# Fitting a minibinder to a Geobacter MerR-family regulator

The target is a MerR-family transcriptional regulator from Geobacter, possibly one domain of it. The site comprises its C-terminal helix and two loop regions.

Target sequence: MAEQLPDKQYYKIGEVAAHLSIKASVLRFWESEFPQLHPGKSRSGQRLYTKHDLALAREICRLLYQEKMTIPGARRLLGQQWTGAEEKAEHDVAADRDRLLEQIKQQLIDLRDSL

Starting 79-residue binder: SPPLQAAIEAYEALKAGKMTDREVVDLLIEKTEEFQRMAAELDAAEEDDDDAMIALFSSVVKFDKTVQKTIKYIRKLMQ

All structures and binding outcomes here are computed, not measured. Each variant is built from and compared with the incumbent, the best design so far. Changed residues belong to the binder, and the residues they touch belong to the target.

## D21A, S58D, L77Q

Q: Asp21, in binder helix 2, touches target Leu115. In helix 3, Ser58 grazes Lys8 and Gln9, and Leu77 has no steady partner. Would these changes likely compromise the binder's hold?

A: Unlikely; the predicted hold stays about the same. Asp58 packs against Lys8 and hydrogen-bonds to Gln9's backbone, without overall gain. The start remains the incumbent.

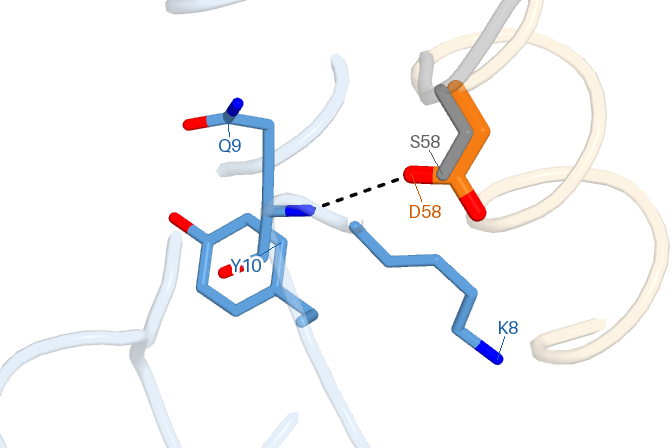
S58D beside target Lys8, Gln9 and Tyr10, with the old side chain gray, the new one orange and target residues blue. Throughout, dashed lines are the polar contacts of just the one model drawn; only those that persist from model to model count as bonds in the text.

## V60W, Q68H, I74Y

Q: Along helix 3, Val60 meets target Leu100 and Leu101, Gln68 hydrogen-bonds to Gln107, and Ile74 touches Leu111. Does binding get worse or better?

A: Far worse, the prediction says, with no reliable placement of the binder. The bulky rings may crowd closely fitted helices.

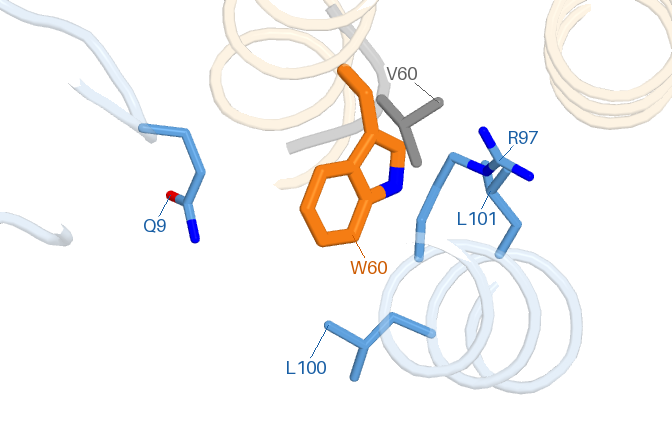
V60W with target Gln9, Arg97, Leu100 and Leu101.

## F57P, S58D, T66V

Q: Phe57, in helix 3, covers target Tyr10, Val93, Asp96 and Arg97. Ser58 skims Lys8 and Gln9; Thr66 has no lasting contact. Judge this variant: does binding drop?

A: No, predicted binding holds steady. Pro57 rests against Gln9, Tyr10 and Val93, and Asp58 again bonds to Gln9's backbone, perhaps offsetting the lost aromatic ring.

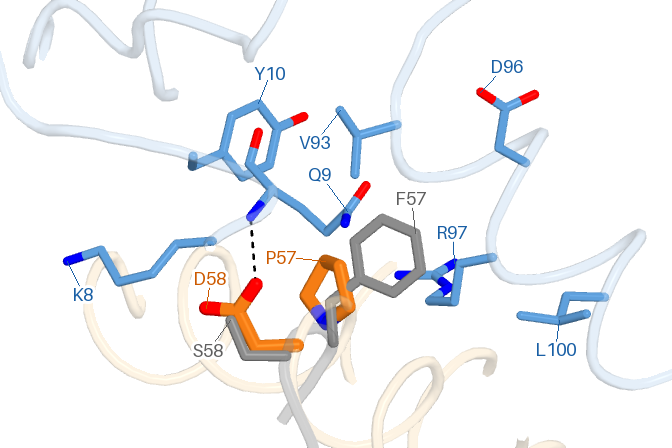
F57P and S58D with target Lys8, Gln9, Tyr10, Val93 and Arg97.

## D21S, Q36E, M78L

Q: Asp21 touches target Leu115, and Met78 touches Ser114 and Leu115. Gln36, in helix 2, meets Leu101 and hydrogen-bonds to Glu102. Suppose these changes were introduced: what would happen to binding?

A: Little change is predicted. Glu36 forms a salt bridge with Lys105, but binder Glu33 loses its own, and Glu36 sits near like-charged Glu102. The effects plausibly cancel.

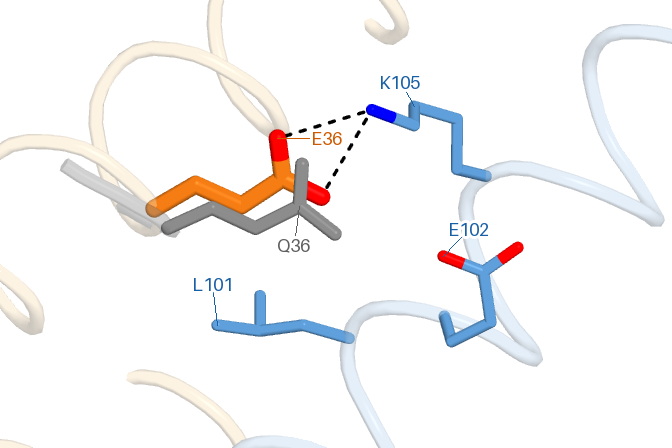
Q36E with target Leu101, Glu102 and Lys105.

## V25N, D50E, I54L

Q: Val25, in helix 2, nestles against target Leu108, Leu111 and Arg112. In helix 3, Asp50 hydrogen-bonds to Ser42 and Ser44, and Ile54 brushes Tyr10, Lys12 and Leu48. Would these changes compromise the hold?

A: Yes, severely in the prediction, which finds no dependable pose. Asparagine may sit poorly among the leucines, though its effect is not isolated.

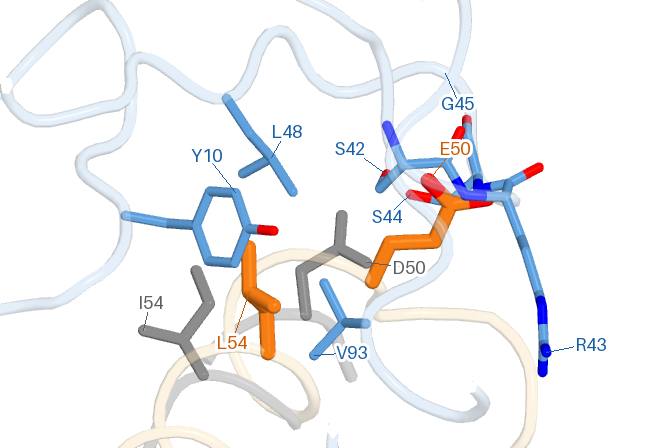
D50E and I54L, laid onto the earlier design's pose, near target Tyr10, Ser42, Ser44 and Leu48.

## V25E, A39G, L56Y

Q: Val25 contacts target Leu108, Leu111 and Arg112, while Ala39 in helix 2 and Leu56 in helix 3 both touch Arg97. Is binding worse or better?

A: Much worse, most likely, with no trustworthy modelled complex. A charge beside leucines, a helix-loosening glycine and a bulky tyrosine could each contribute.

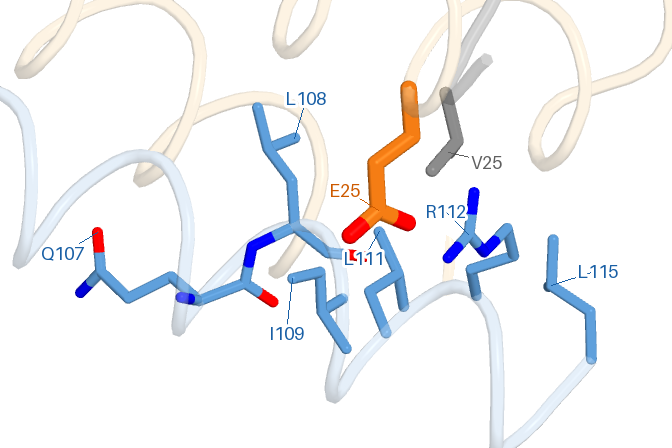
V25E, laid onto the earlier design's pose, near target Leu108, Leu111 and Arg112.

## F35Y, I54L, F57L

Q: Phe35, in helix 2, touches target Leu101. Ile54 grazes Tyr10, Lys12 and Leu48, and Phe57 spans Tyr10, Val93, Asp96 and Arg97. Does binding drop?

A: No, it is predicted to stay level. Tyr35 keeps Leu101, Leu54 settles against its neighbours and Val93, and Leu57 loses only Asp96. These conservative changes seem to preserve the packing.

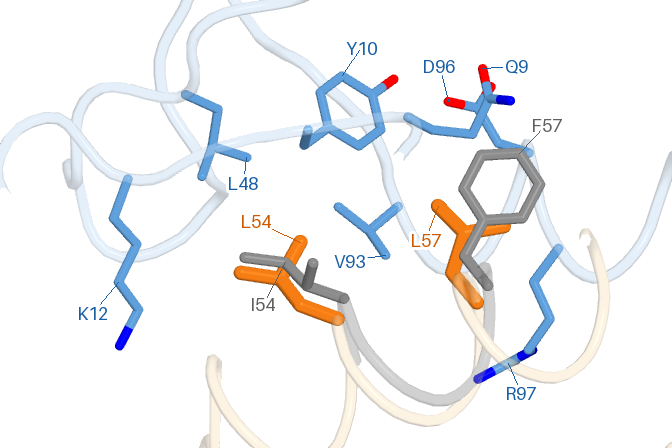
F57L and I54L with target Tyr10, Lys12, Leu48, Val93 and Arg97.

## D21E, R22Q, F63M

Q: Asp21 and Arg22 touch target Leu115, with Arg22 also bonding to its backbone. Phe63, in helix 3, leans on Ile104. What would these changes do to binding?

A: Probably very little. Gln22 and Met63 make only glancing contact, so the Arg22 hydrogen bond appears dispensable. Binder Thr32 now reaches Ile104, possibly compensating.

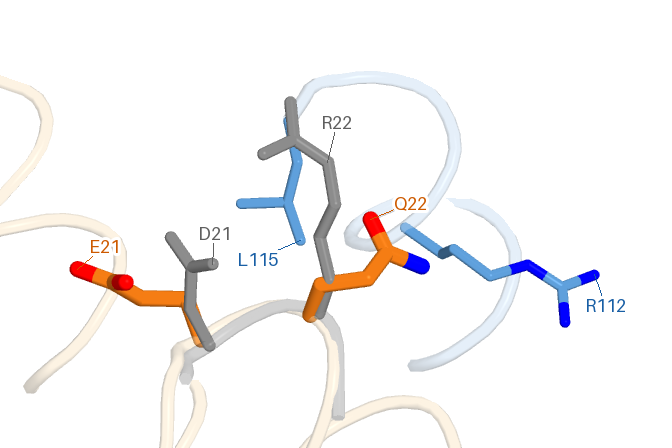
R22Q and D21E with target Arg112 and Leu115.

## D21A, F57P, S58D

Q: Asp21 meets target Leu115, Phe57 covers Tyr10, Val93, Asp96 and Arg97, and Ser58 skims Lys8 and Gln9. Would these changes together compromise the hold?

A: Unlikely; the predicted hold tightens, making this the incumbent. Ala21 keeps Leu115, Pro57 keeps Tyr10 and Val93, and Asp58 packs against Lys8 and Gln9 while bonding to Gln9's backbone. Each change appeared earlier without gain, so the combination may matter; the contacts do not show why.

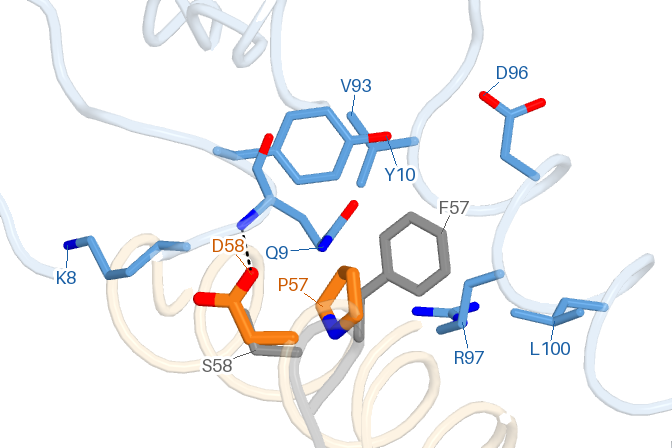
F57P and S58D with target Lys8, Gln9, Tyr10, Val93 and Arg97.

## I29Q, D51W, D58Q

Q: Ile29, in helix 2, contacts target Leu108, Ile109 and Arg112. Asp51, in helix 3, pairs with Lys12, and Asp58 engages Lys8 and Gln9. Does binding get worse or better?

A: Worse, most likely. Gln29 retains only Leu108, Trp51 touches Lys12 without a salt bridge, and Gln58 loses the backbone bond. Thinner packing and the removal of acids near lysines probably share the cost.

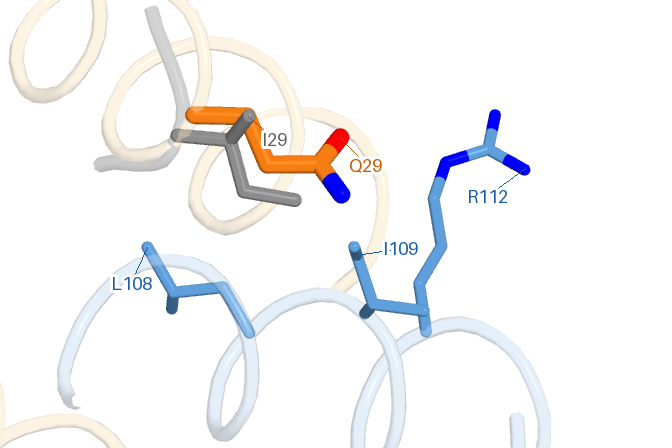
I29Q with target Leu108, Ile109 and Arg112.

## D26E, L28E, A39V

Q: Along helix 2, Asp26 forms a salt bridge with target Arg112, Leu28 touches Leu108, and Ala39 touches Arg97. Judge this variant: does binding drop?

A: Yes, predicted binding drops sharply. All keep their partners, but Glu26 loses the salt bridge and Glu28 puts charge against a leucine, probably unfavorably. Binder Leu56 also leaves Arg97.

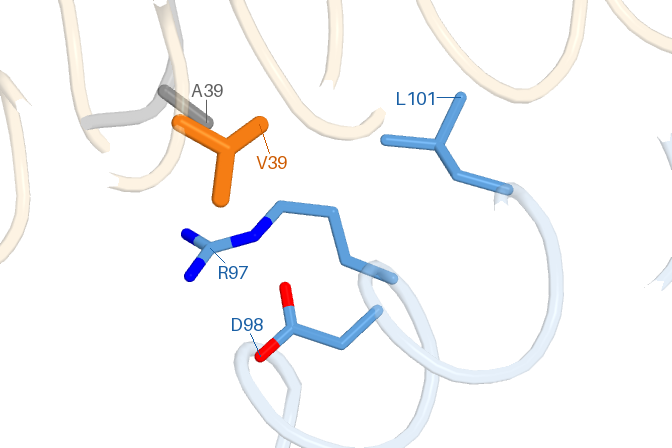
A39V with target Arg97, Asp98 and Leu101.

## Q36R, L42E, P57S

Q: Gln36 touches target Leu101 and bonds to Glu102. Leu42, in helix 2, grazes Arg43 and Arg97, and Pro57 rests on Tyr10 and Val93. What would these changes do to binding?

A: It would probably weaken. Arg36 loses the Glu102 bond and lies near Lys105, which may repel it, while Glu42 and Ser57 make only faint contact.

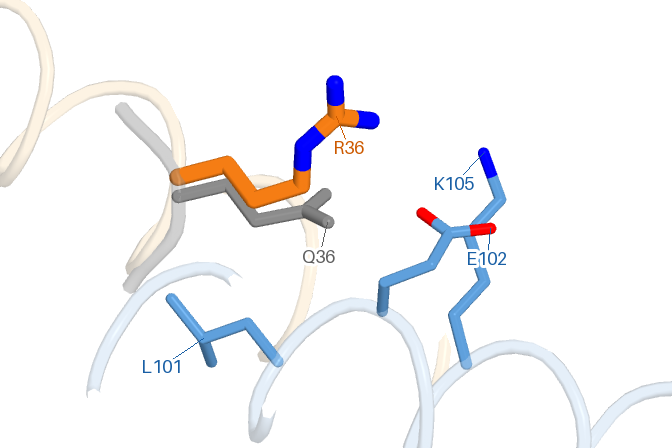
Q36R with target Leu101, Glu102 and Lys105.

## D50E, V67I, R75V

Q: In helix 3, Asp50 bonds to target Ser42 and Ser44 and touches Gln46. Val67 meets Ile104 and Leu108, and Arg75 brushes Leu111. Would these changes compromise the hold?

A: Unlikely; the predicted hold is about the same. Ile67 keeps both partners, Glu50 has none that last, and Val75 touches target Val26 and Phe29, outside the usual site. The serine bonds may be optional, and the incumbent stays.

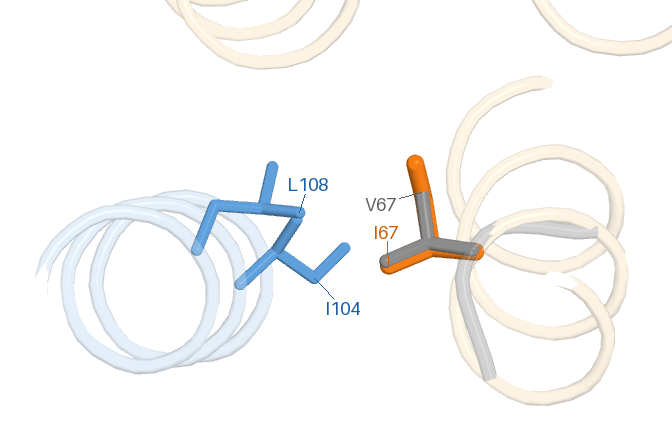
V67I near target Ile104 and Leu108, with the old binder laid onto the new pose.

## D48P, V60I, R75K

Q: Asp48, in a binder loop, touches target Arg43 and Ser44 and bonds to Ser44's backbone. Val60 meets Leu100 and Leu101, and Arg75 brushes Leu111. Is binding worse or better?

A: Better, most likely, and this becomes the incumbent. Ile60 additionally reaches Arg97, Pro48 keeps both neighbours without the hydrogen bond, and Lys75 still only brushes Leu111. Modest extra bulk and a stiffer loop may both help.

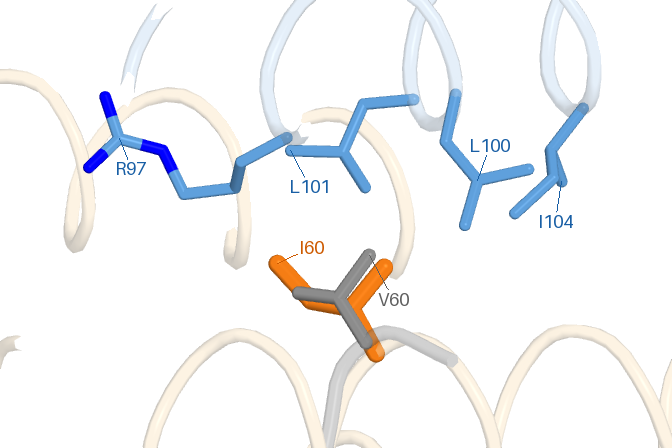
V60I with target Arg97, Leu100, Leu101 and Ile104.

## L28K, F35V, D64G

Q: Leu28 touches target Leu108, Phe35 touches Leu101, and Asp64, in helix 3, touches Ile104. Does binding drop?

A: Yes, steeply in the prediction. Lys28 and Val35 keep their partners, while Gly64 scarcely reaches Ile104. Charge at 28 again accompanies a large loss, though the smaller side chains could also loosen the helices.

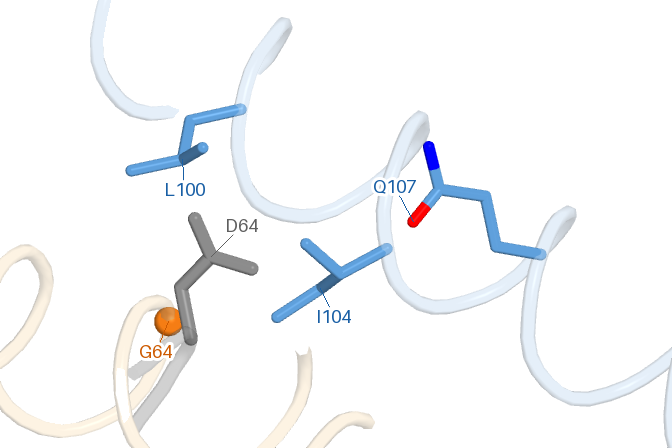
D64G with target Leu100, Ile104 and Gln107.

## V25Q, Q36M, V61Q

Q: Val25 contacts target Leu108, Leu111 and Arg112. Gln36 touches Leu101 and bonds to Glu102, and Val61, in helix 3, touches Gln9. Suppose these changes were introduced: what would happen to binding?

A: It would likely improve, and this variant takes over as incumbent. Gln25 trades Leu108 for Leu115, and Met36 lies across Leu101, Glu102 and Lys105. Gln61 only skims Gln9, but binder Pro57 and Asp58 gain hydrogen bonds to it. Uncharged methionine may suit a spot between opposite charges, though no change is isolated.

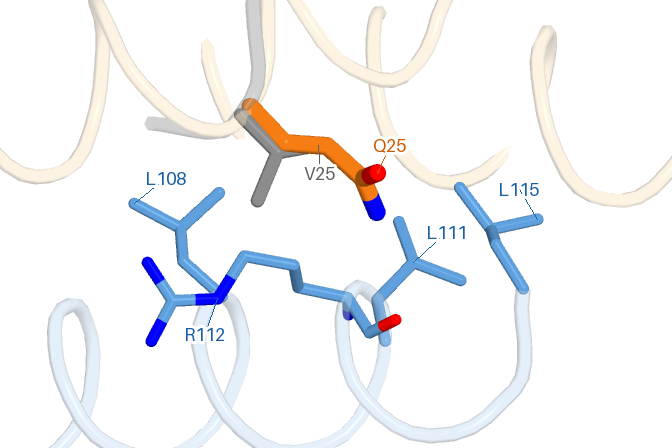
V25Q with target Leu108, Leu111, Arg112 and Leu115.

## L42V, V67P, I71L

Q: Leu42's backbone bonds to target Arg43. In helix 3, Val67 meets Ile104 and Leu108, and Ile71 meets Leu108 and Leu111. Would these changes compromise the hold?

A: Yes, a large loss is predicted, with no credible pose. Proline is the likeliest cause, since it disrupts backbone hydrogen bonding mid-helix. Pro57, nearer that helix's start, is evidently easier to accommodate.

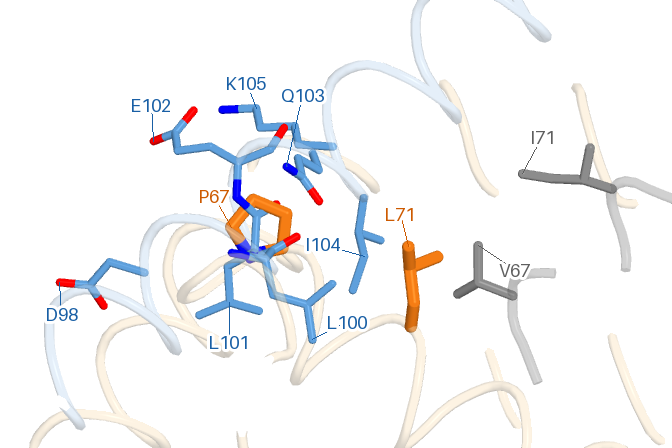
I71L and V67P, laid onto the earlier design's pose, with target Leu100, Leu101 and Ile104.

## Q25I, D64H, V67A

Q: Gln25 touches target Leu111, Arg112 and Leu115. Asp64 meets Leu100 and Ile104, and Val67 meets Ile104 and Leu108. Does binding get worse or better?

A: Far worse, most likely. Ile25 adds Leu108 and His64 bonds to Gln103, but Ala67 loses Leu108, and binder Leu42 and Asp43 lose their backbone bonds to target Arg43. A gap at 67 may outweigh the new contacts.

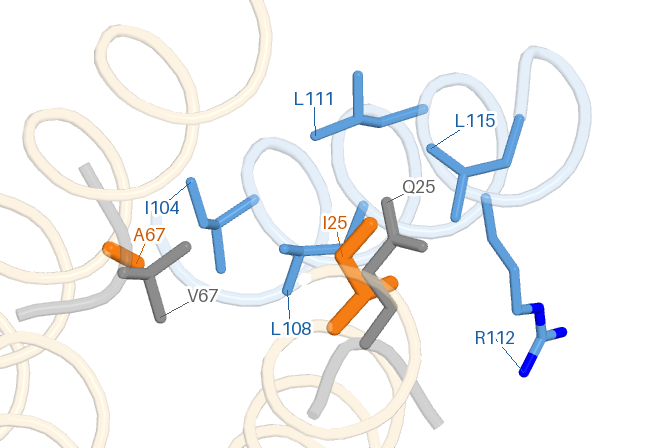
Q25I and V67A with target Ile104, Leu108, Leu111, Arg112 and Leu115.

## Q25N, I29L, L56F

Q: Gln25 touches target Leu111, Arg112 and Leu115, Ile29 contacts Leu108, Ile109 and Arg112, and Leu56 rests on Arg97. Judge this variant: does binding drop?

A: Yes, the predicted drop is large. Asn25 bonds to Leu108's backbone but leaves Leu115, Leu29 swaps Ile109 for Lys105, and Phe56 stays on Arg97. Binder Asp26 loses its salt bridge to Arg112, suggesting that even similar side chains can upset this fit.

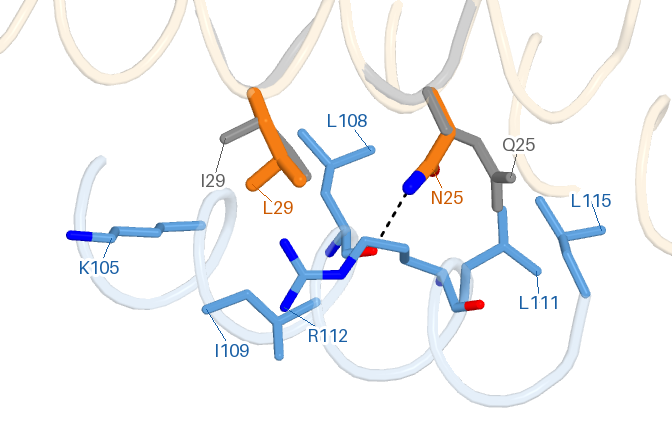
Q25N and I29L with target Lys105, Leu108, Ile109, Leu111, Arg112 and Leu115.

## What this target wants

The best design carries D21A, F57P and S58D, then D48P, V60I and R75K, then V25Q, Q36M and V61Q. Its interface is confidently modelled, and its predicted binding is far better than the start's.

Final sequence: SPPLQAAIEAYEALKAGKMTAREVQDLLIEKTEEFMRMAAELDAAEEPDDDAMIALPDSIQKFDKTVQKTIKYIKKLMQ

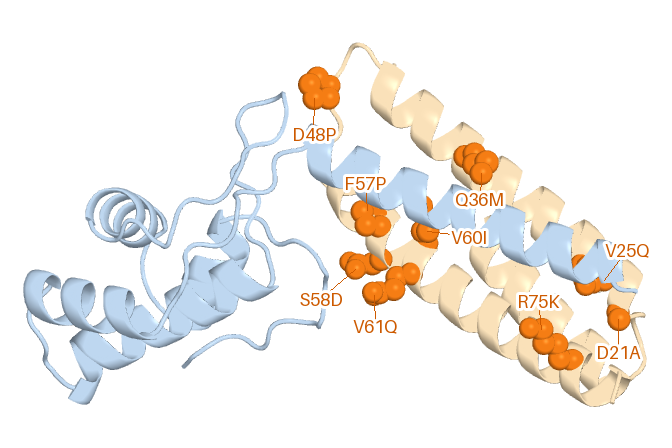
The whole final complex, with the target pale blue, the binder pale orange and side chains that differ from the start as orange spheres.

The predictions favor two binder helices covering the target's nonpolar stripe of Leu100, Leu101, Ile104, Leu108 and Leu111. Binder Leu28, Ile29, Ile60 and Ile71 supply aliphatic packing, with valine or isoleucine at 67 and an aromatic at 35. Methionine fits at 36, and glutamine or valine at 25.

Around that stripe, the favored design pairs binder Asp26, Glu33, Asp43 and Asp51 with target Arg112, Lys105, Arg97 and Lys12, respectively. Binder Pro57 and Asp58 engage the loop around target Gln9, and Pro48 meets the loop around target Ser44. Binder position 21 tolerates several side chains.

Because changes come in groups, the warnings are inferences. The predictions disfavor charge at binder position 28, asparagine or glutamate at 25, arginine at 36, aromatics at 56 or 60, proline or alanine at 67, and replacing Ile29, Ala39 or Asp64 with the residues tried.